# Reading a helical surface with a nanobody

The surface covered by this nanobody was a largely helical face of an ABM domain-containing protein from Alphaproteobacteria. Two helical stretches and an adjoining loop presented nonpolar side chains, with charged residues around their margins.

The target, possibly one domain of a longer protein: MSILANHISIVTVTYANKAEAIASQALAETMMEKIALDNGCSRVRCYLSGESTRMILFEYQNEESQKKVVESLIEYSKIHSEAFQIKMNTVRGKLLSDSFKEK

The starting nanobody, 121 residues long: QVQLVESGGRLVQTGGSLRLSCAASGDTDSIVMMGWFRQAPGKEREFVAAIDWSDGSTYYADSVAGRFTISRDNAKNTVALQMNSLKPEDTAIYYCAAFSLNGTRKVYLYWGQGTQVTVSS

All structures and binding outcomes here were computational predictions, and none was measured. Numbering runs sequentially along each chain, without an antibody scheme.

The nanobody's framework residues Phe37 and Phe47 met the target's Phe84, while its Arg45 and Trp111 hydrogen-bonded to the target's Glu82. Its loops CDR1, CDR2 and CDR3 covered the rest of the site. Each design was made from the baseline, the best design up to that point, and compared with it.

## Y59W/V107I

The binder's Tyr59, in CDR2, lay against the target's Ile22, Ala23 and Ala26, and its Val107, in CDR3, against Met31, Glu75, Tyr76 and Ile79. The prediction for Y59W/V107I was a steep fall in binding. Trp59 lost Ala23, Ile107 exchanged Glu75 for Ile35, and the binder's Leu101 and Arg105 both left Ile35. Extra bulk may have disturbed the fit, but neither substitution was tested alone.

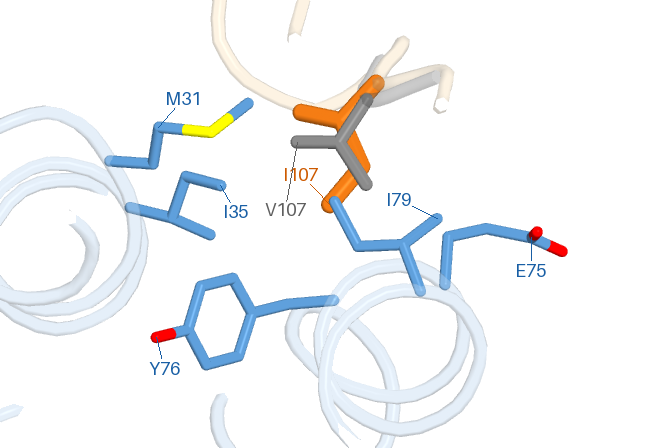
V107I, with the old side chain in gray, the new one in orange and the target's Met31, Ile35, Glu75, Tyr76 and Ile79 in blue. Here and below, any dashes link polar atoms that lie close in one sampled model; the discussion ignores those that don't recur across predictions.

## S100V

Ser100, in CDR3, only grazed the target's Met31. Relative to the baseline, S100V was predicted to bind about the same. Valine reached Met31 no better, so its added nonpolar surface probably had little to bury against.

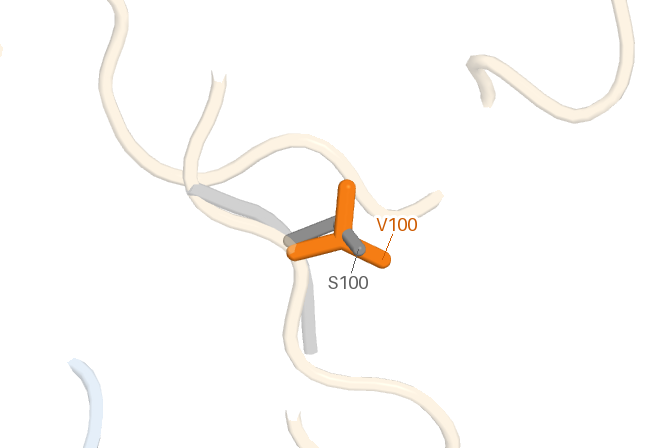
S100V, with no target residue near enough to be drawn.

## Y59N/K106P

Tyr59 spanned the target's Ile22, Ala23 and Ala26, while Lys106 in CDR3 brushed Glu75. The modelled interface of Y59N/K106P was far poorer than the baseline's. Asn59 kept only Ile22, Pro106 made no lasting contact, and the binder's Arg105 lost Ile35. A small amide probably could not cover the nonpolar patch as the ring had, though proline may also have distorted the loop.

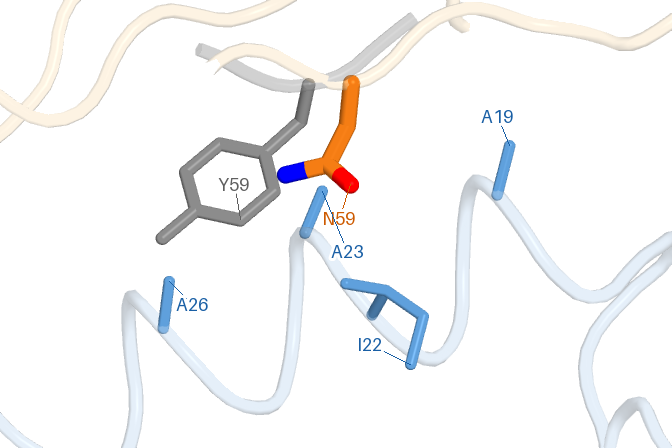
Y59N beside the target's Ala19, Ile22, Ala23 and Ala26.

## L109P

Leu109, late in CDR3, rested on the target's Ile79, Glu82 and Ala83. L109P greatly loosened the predicted grip, and no reliable binding arrangement emerged. Proline shortens the side chain and removes a backbone hydrogen-bond donor, so both packing and loop shape may have suffered.

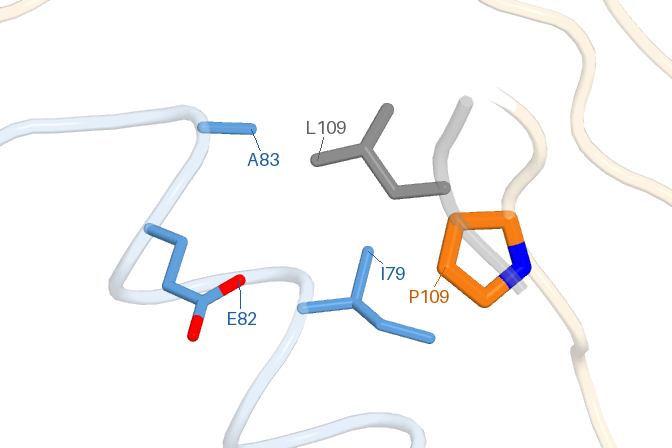
L109P beside the target's Ile79, Glu82 and Ala83.

## D52H/T104V

Asp52 in CDR2 lightly touched the target's Thr30, as Thr104 in CDR3 did Ile35. The computed verdict on D52H/T104V was essentially unchanged binding. His52 settled against Thr30, and Val104 skimmed Ile35 and Asn39. These contacts were probably too peripheral to matter much.

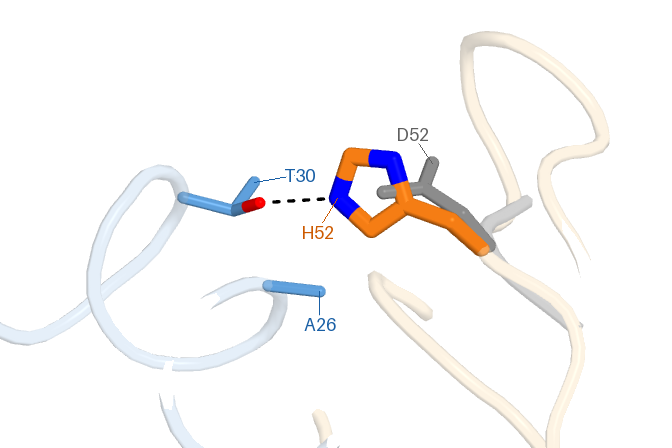
D52H beside the target's Ala26 and Thr30.

## R105N

Arg105, in CDR3, lay against the target's Ile35 and Ser72. Compared with the baseline, R105N was expected to bind about equally well. Asn105 kept Ile35 but not Ser72, and the binder's Val107 lost Tyr76. Arginine's length and charge apparently contributed little here.

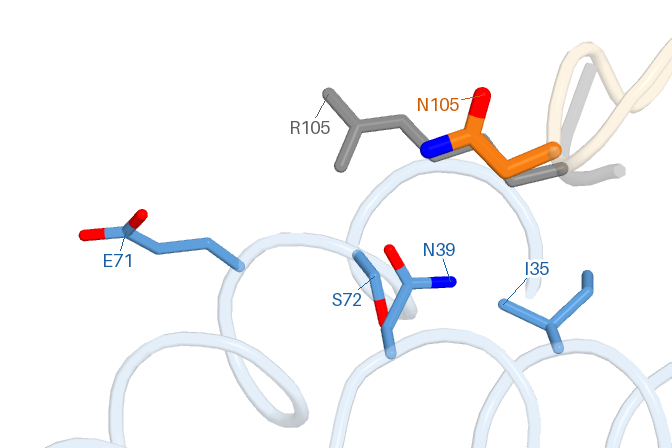
R105N beside the target's Ile35, Asn39, Glu71 and Ser72.

## V32W

Val32, in CDR1, contacted the target's Met31. The predicted interface of V32W was worse than the baseline's. Trp32 reached Thr30 as well, the binder's Phe99 gained Met31, and its Glu44 hydrogen-bonded to the target's Gln85. The binder's Val107, however, lost Met31. Crowding by the indole was a possible cause, since the added contacts did not explain the decline.

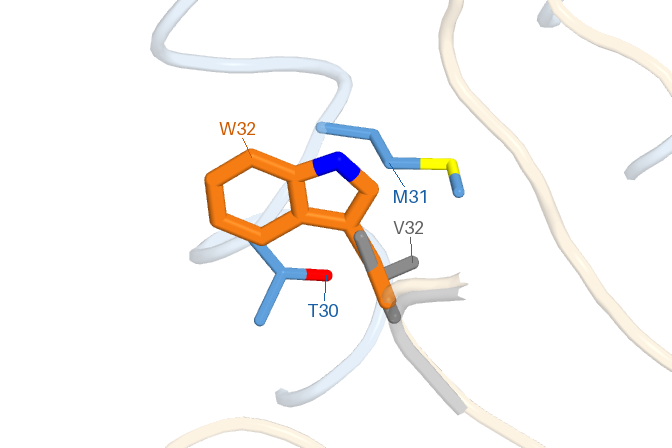
V32W beside the target's Thr30 and Met31.

## F99G

Phe99, in CDR3, bridged the two helical stretches through the target's Leu27, Ile79 and Ala83. With F99G, the modelled hold weakened drastically, and the binder could not be placed with confidence. Removing the ring probably left a cavity in the nonpolar center of the interface.

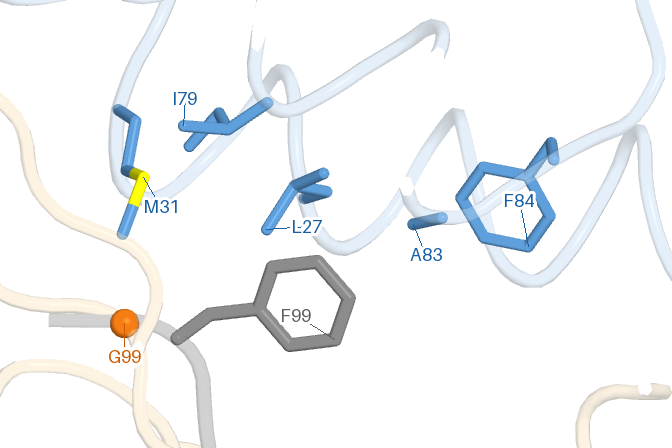
F99G beside the target's Leu27, Met31, Ile79, Ala83 and Phe84.

## F99Y/S100G

Here Phe99, which met the target's Leu27, Ile79 and Ala83, was replaced along with Ser100, at the fringe of Met31. Predicted binding for F99Y/S100G was sharply down. Tyr99 gained Met31 but lost Ala83, while Gly100 stayed marginal. The binder's Trp111 picked up Ala83, its Leu109 left that residue, and its Arg105 left Ile35 and Ser72. A hydroxyl in nonpolar surroundings and a more flexible backbone could each have contributed.

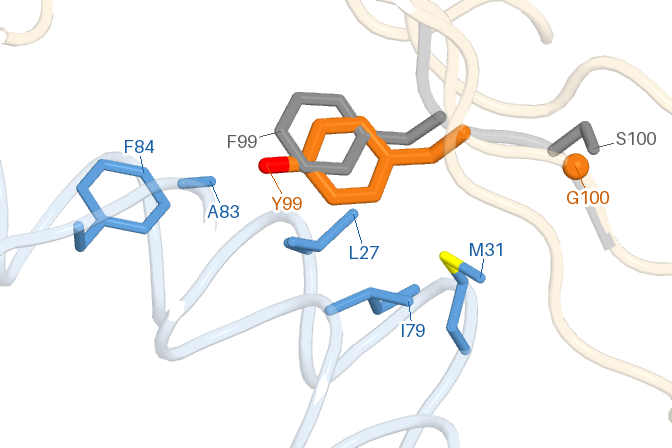
F99Y/S100G beside the target's Leu27, Met31, Ile79, Ala83 and Phe84.

## V107P

Val107 sat among the target's Met31, Glu75, Tyr76 and Ile79. Relative to the baseline, V107P was predicted to bind better, and it became the new baseline. Pro107 contacted Ile35, Glu75 and Tyr76. The binder's Arg105 moved from Ile35 and Ser72 to form a salt bridge with the target's Asp38, also lying against the like-charged Lys34, while its Leu109 lost Ala83. A compact, unbranched residue may have let CDR3 settle differently against the helix.

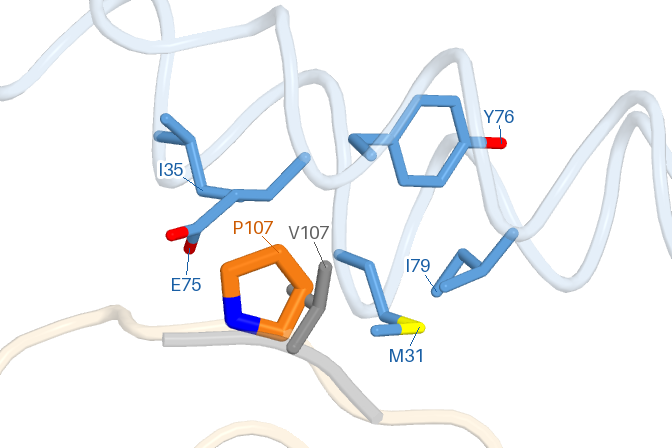
V107P beside the target's Met31, Ile35, Glu75, Tyr76 and Ile79.

## N102T/R105Y

Asn102, in CDR3, had no persistent target contact, while Arg105 paired with the target's Asp38 but sat close to the positive Lys34. The computed interface of N102T/R105Y was better than the baseline's, and both substitutions were carried forward. Thr102 remained clear of the target, and Tyr105 lay against Lys34 and Asp38. The binder's Phe99 gained Met31 as its Leu101 lost it, and its Phe47 left Ala19. A neutral ring may have covered the charged pair without repelling the lysine, although an indirect effect of Thr102 could not be excluded.

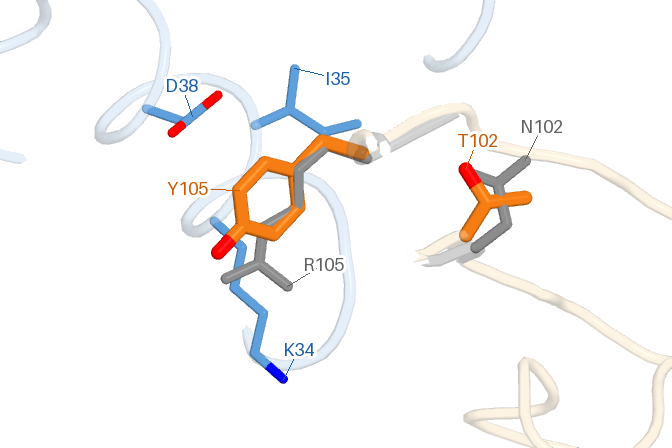
N102T/R105Y beside the target's Lys34, Ile35 and Asp38.

## V32S

In this baseline, Val32 touched the target's Thr30 and Met31. V32S left the predicted grip much as it was, and valine was retained. Ser32 kept only Met31, while the binder's Phe47 regained Ala19 and its Leu101 regained Met31. The position seemed to tolerate a smaller side chain more readily than a much larger one.

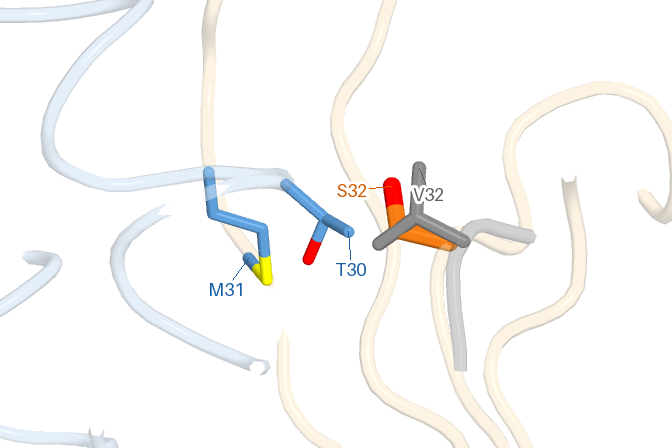
V32S beside the target's Thr30 and Met31.

## F99Y

Phe99 now contacted the target's Leu27, Met31, Ile79 and Ala83. The forecast for F99Y alone was weaker binding. Tyr99 kept Leu27 and Met31 but lost the other two, and the binder's Arg45 lost its hydrogen bond to the backbone of the target's Glu82. The hydroxyl was probably hard to accommodate in this nonpolar space, shifting the ring away from the second helical stretch.

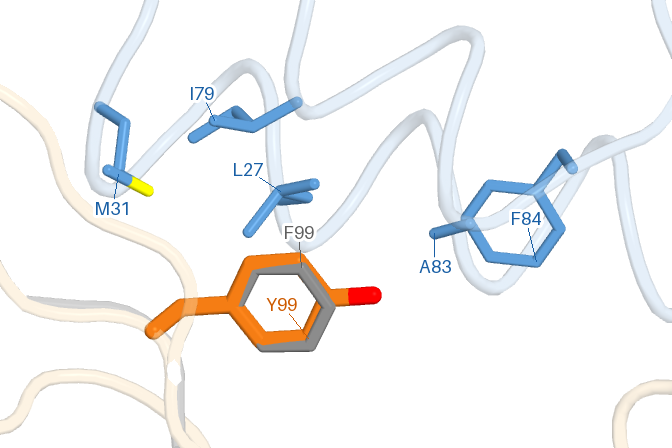
F99Y beside the target's Leu27, Met31, Ile79, Ala83 and Phe84.

## L101I/L109W

In CDR3, Leu101 lay against the target's Lys34 and Ile35, and Leu109 against Ile79 and Glu82. Against the baseline, L101I/L109W was expected to bind far worse. The binder docked differently, with Ile101 on Leu27 and Thr30 and Trp109 on Ala19, Glu20 and Ala23. The indole may have been too large for the original site, but the altered branching at position 101 could also have been responsible.

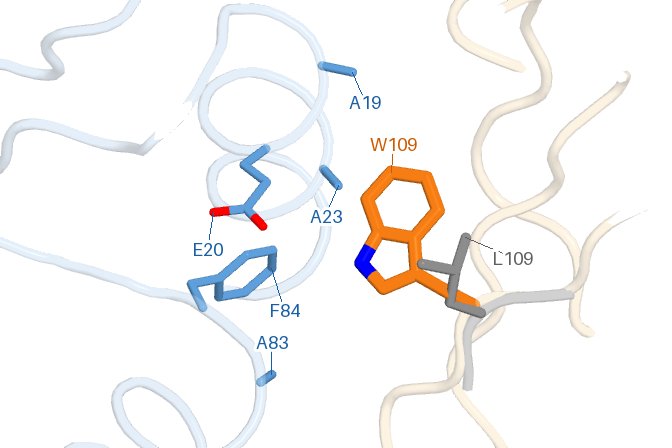
L109W, with the old binder laid onto the new pose, beside the target's Ala19, Glu20, Ala23, Ala83 and Phe84.

## P107A

Pro107 was by now surrounded by the target's Ile35, Glu75, Tyr76 and Ile79. The modelled interface of P107A was about as good as the baseline's, and proline stayed. Ala107 kept only Tyr76, while the binder's Leu101 regained Met31. Small size therefore seemed more important here than proline's rigidity or its wider contacts.

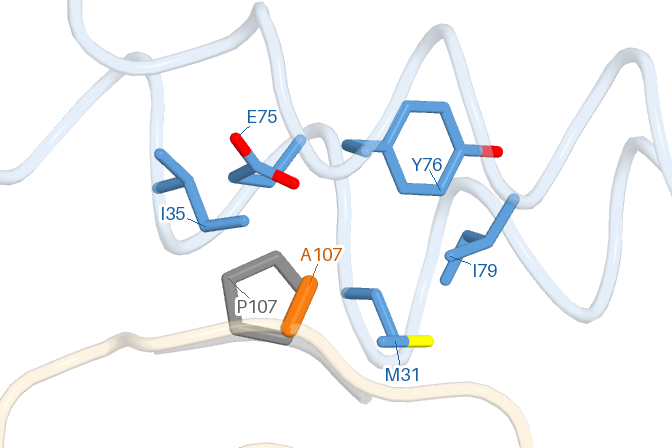
P107A beside the target's Met31, Ile35, Glu75, Tyr76 and Ile79.

## P107F

The same proline, next to the target's Ile35, Glu75, Tyr76 and Ile79, was replaced by an aromatic residue. P107F severely weakened the computed grip. Phe107 kept those partners and added Met31, and the binder's Phe47 regained Ala19. Its Tyr105 left Asp38 for Ile35 and a hydrogen bond to Asn39, its Leu101 lost Lys34, and its Glu44 lost a contact with Gln85. The ring probably wedged neighboring residues out of place, even while touching more of the target.

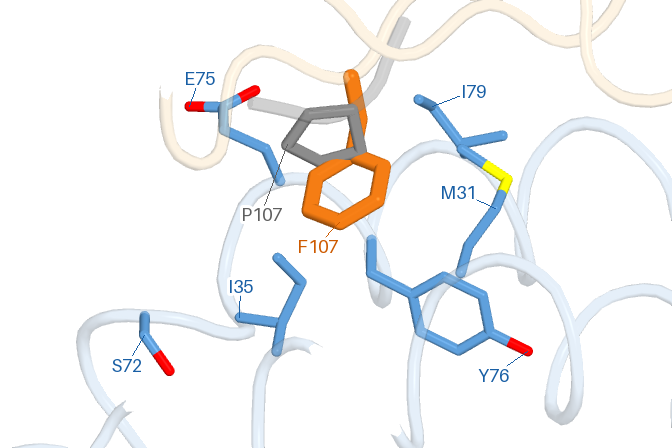
P107F beside the target's Met31, Ile35, Ser72, Glu75, Tyr76 and Ile79.

## L101N/L109W

Leu101 covered the target's Lys34 and Ile35, and Leu109 its Ile79 and Glu82. The prediction for L101N/L109W was a large drop in binding, with no trustworthy model of the complex. Both designs containing Trp109 had fared badly, which cast suspicion on its bulk, but each had also given up Leu101.

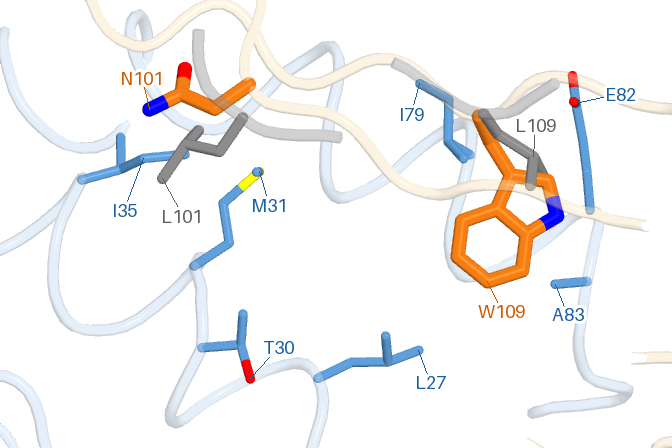
L101N/L109W beside the target's Leu27, Thr30, Met31, Ile35, Ile79, Glu82 and Ala83.

## F99L/L101R

Phe99 lay over the target's Leu27, Met31, Ile79 and Ala83, with Leu101 nearby on Lys34 and Ile35. Relative to the baseline, F99L/L101R was predicted to bind much more weakly, and its placement was too uncertain to assign contacts. Leucine may have underfilled the ring's space, and arginine may have been repelled by Lys34; the two effects could not be separated.

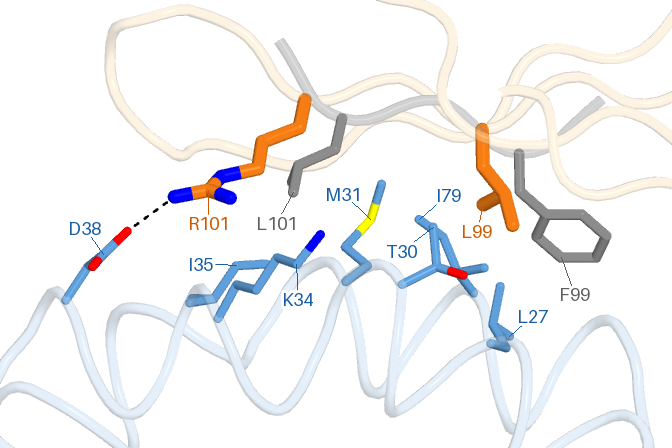
F99L/L101R beside the target's Leu27, Thr30, Met31, Lys34, Ile35, Asp38 and Ile79.

## What the target wanted from a binder

The best design carried N102T/R105Y/V107P, all in CDR3. Its interface was modelled with confidence, and it was predicted to bind better than the starting nanobody.

Its sequence: QVQLVESGGRLVQTGGSLRLSCAASGDTDSIVMMGWFRQAPGKEREFVAAIDWSDGSTYYADSVAGRFTISRDNAKNTVALQMNSLKPEDTAIYYCAAFSLTGTYKPYLYWGQGTQVTVSS

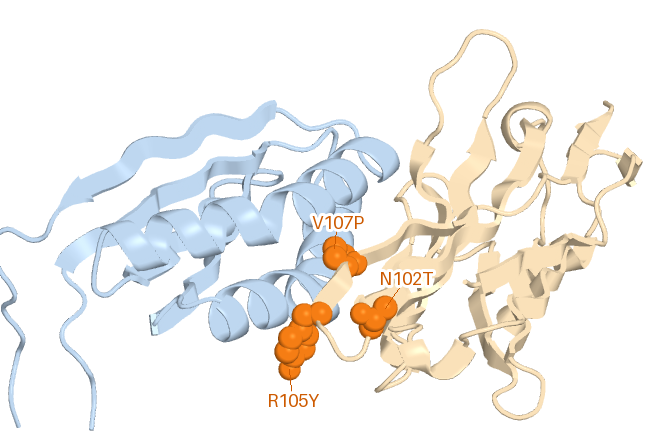
The final complex, with the target in pale blue, the binder in pale orange and the side chains that differ from the start as orange spheres.

The predictions favored a nonpolar center with closely matched side-chain sizes. The clearest preference was for phenylalanine at binder position 99, over the target's Leu27, Met31, Ile79 and Ala83. They also favored keeping the binder's Tyr59, Leu101 and Leu109, although Tyr59 and Leu101 were only ever changed alongside other residues. The binder's Met33 and the framework contacts around the target's Glu82 and Phe84 were present in both the starting and final designs, but their side chains were never varied.

Binder position 107 was best served by a small residue, proline or alanine. At position 105, a neutral aromatic ring beside the target's Lys34 and Asp38 was favored, at least together with Thr102. The substitutions tried at positions 52 and 104, and valine at 100, made little difference. The predictions argued against large rings at 32 and 107, and possibly 109, against proline at 109, and against removing or hydroxylating the ring at 99.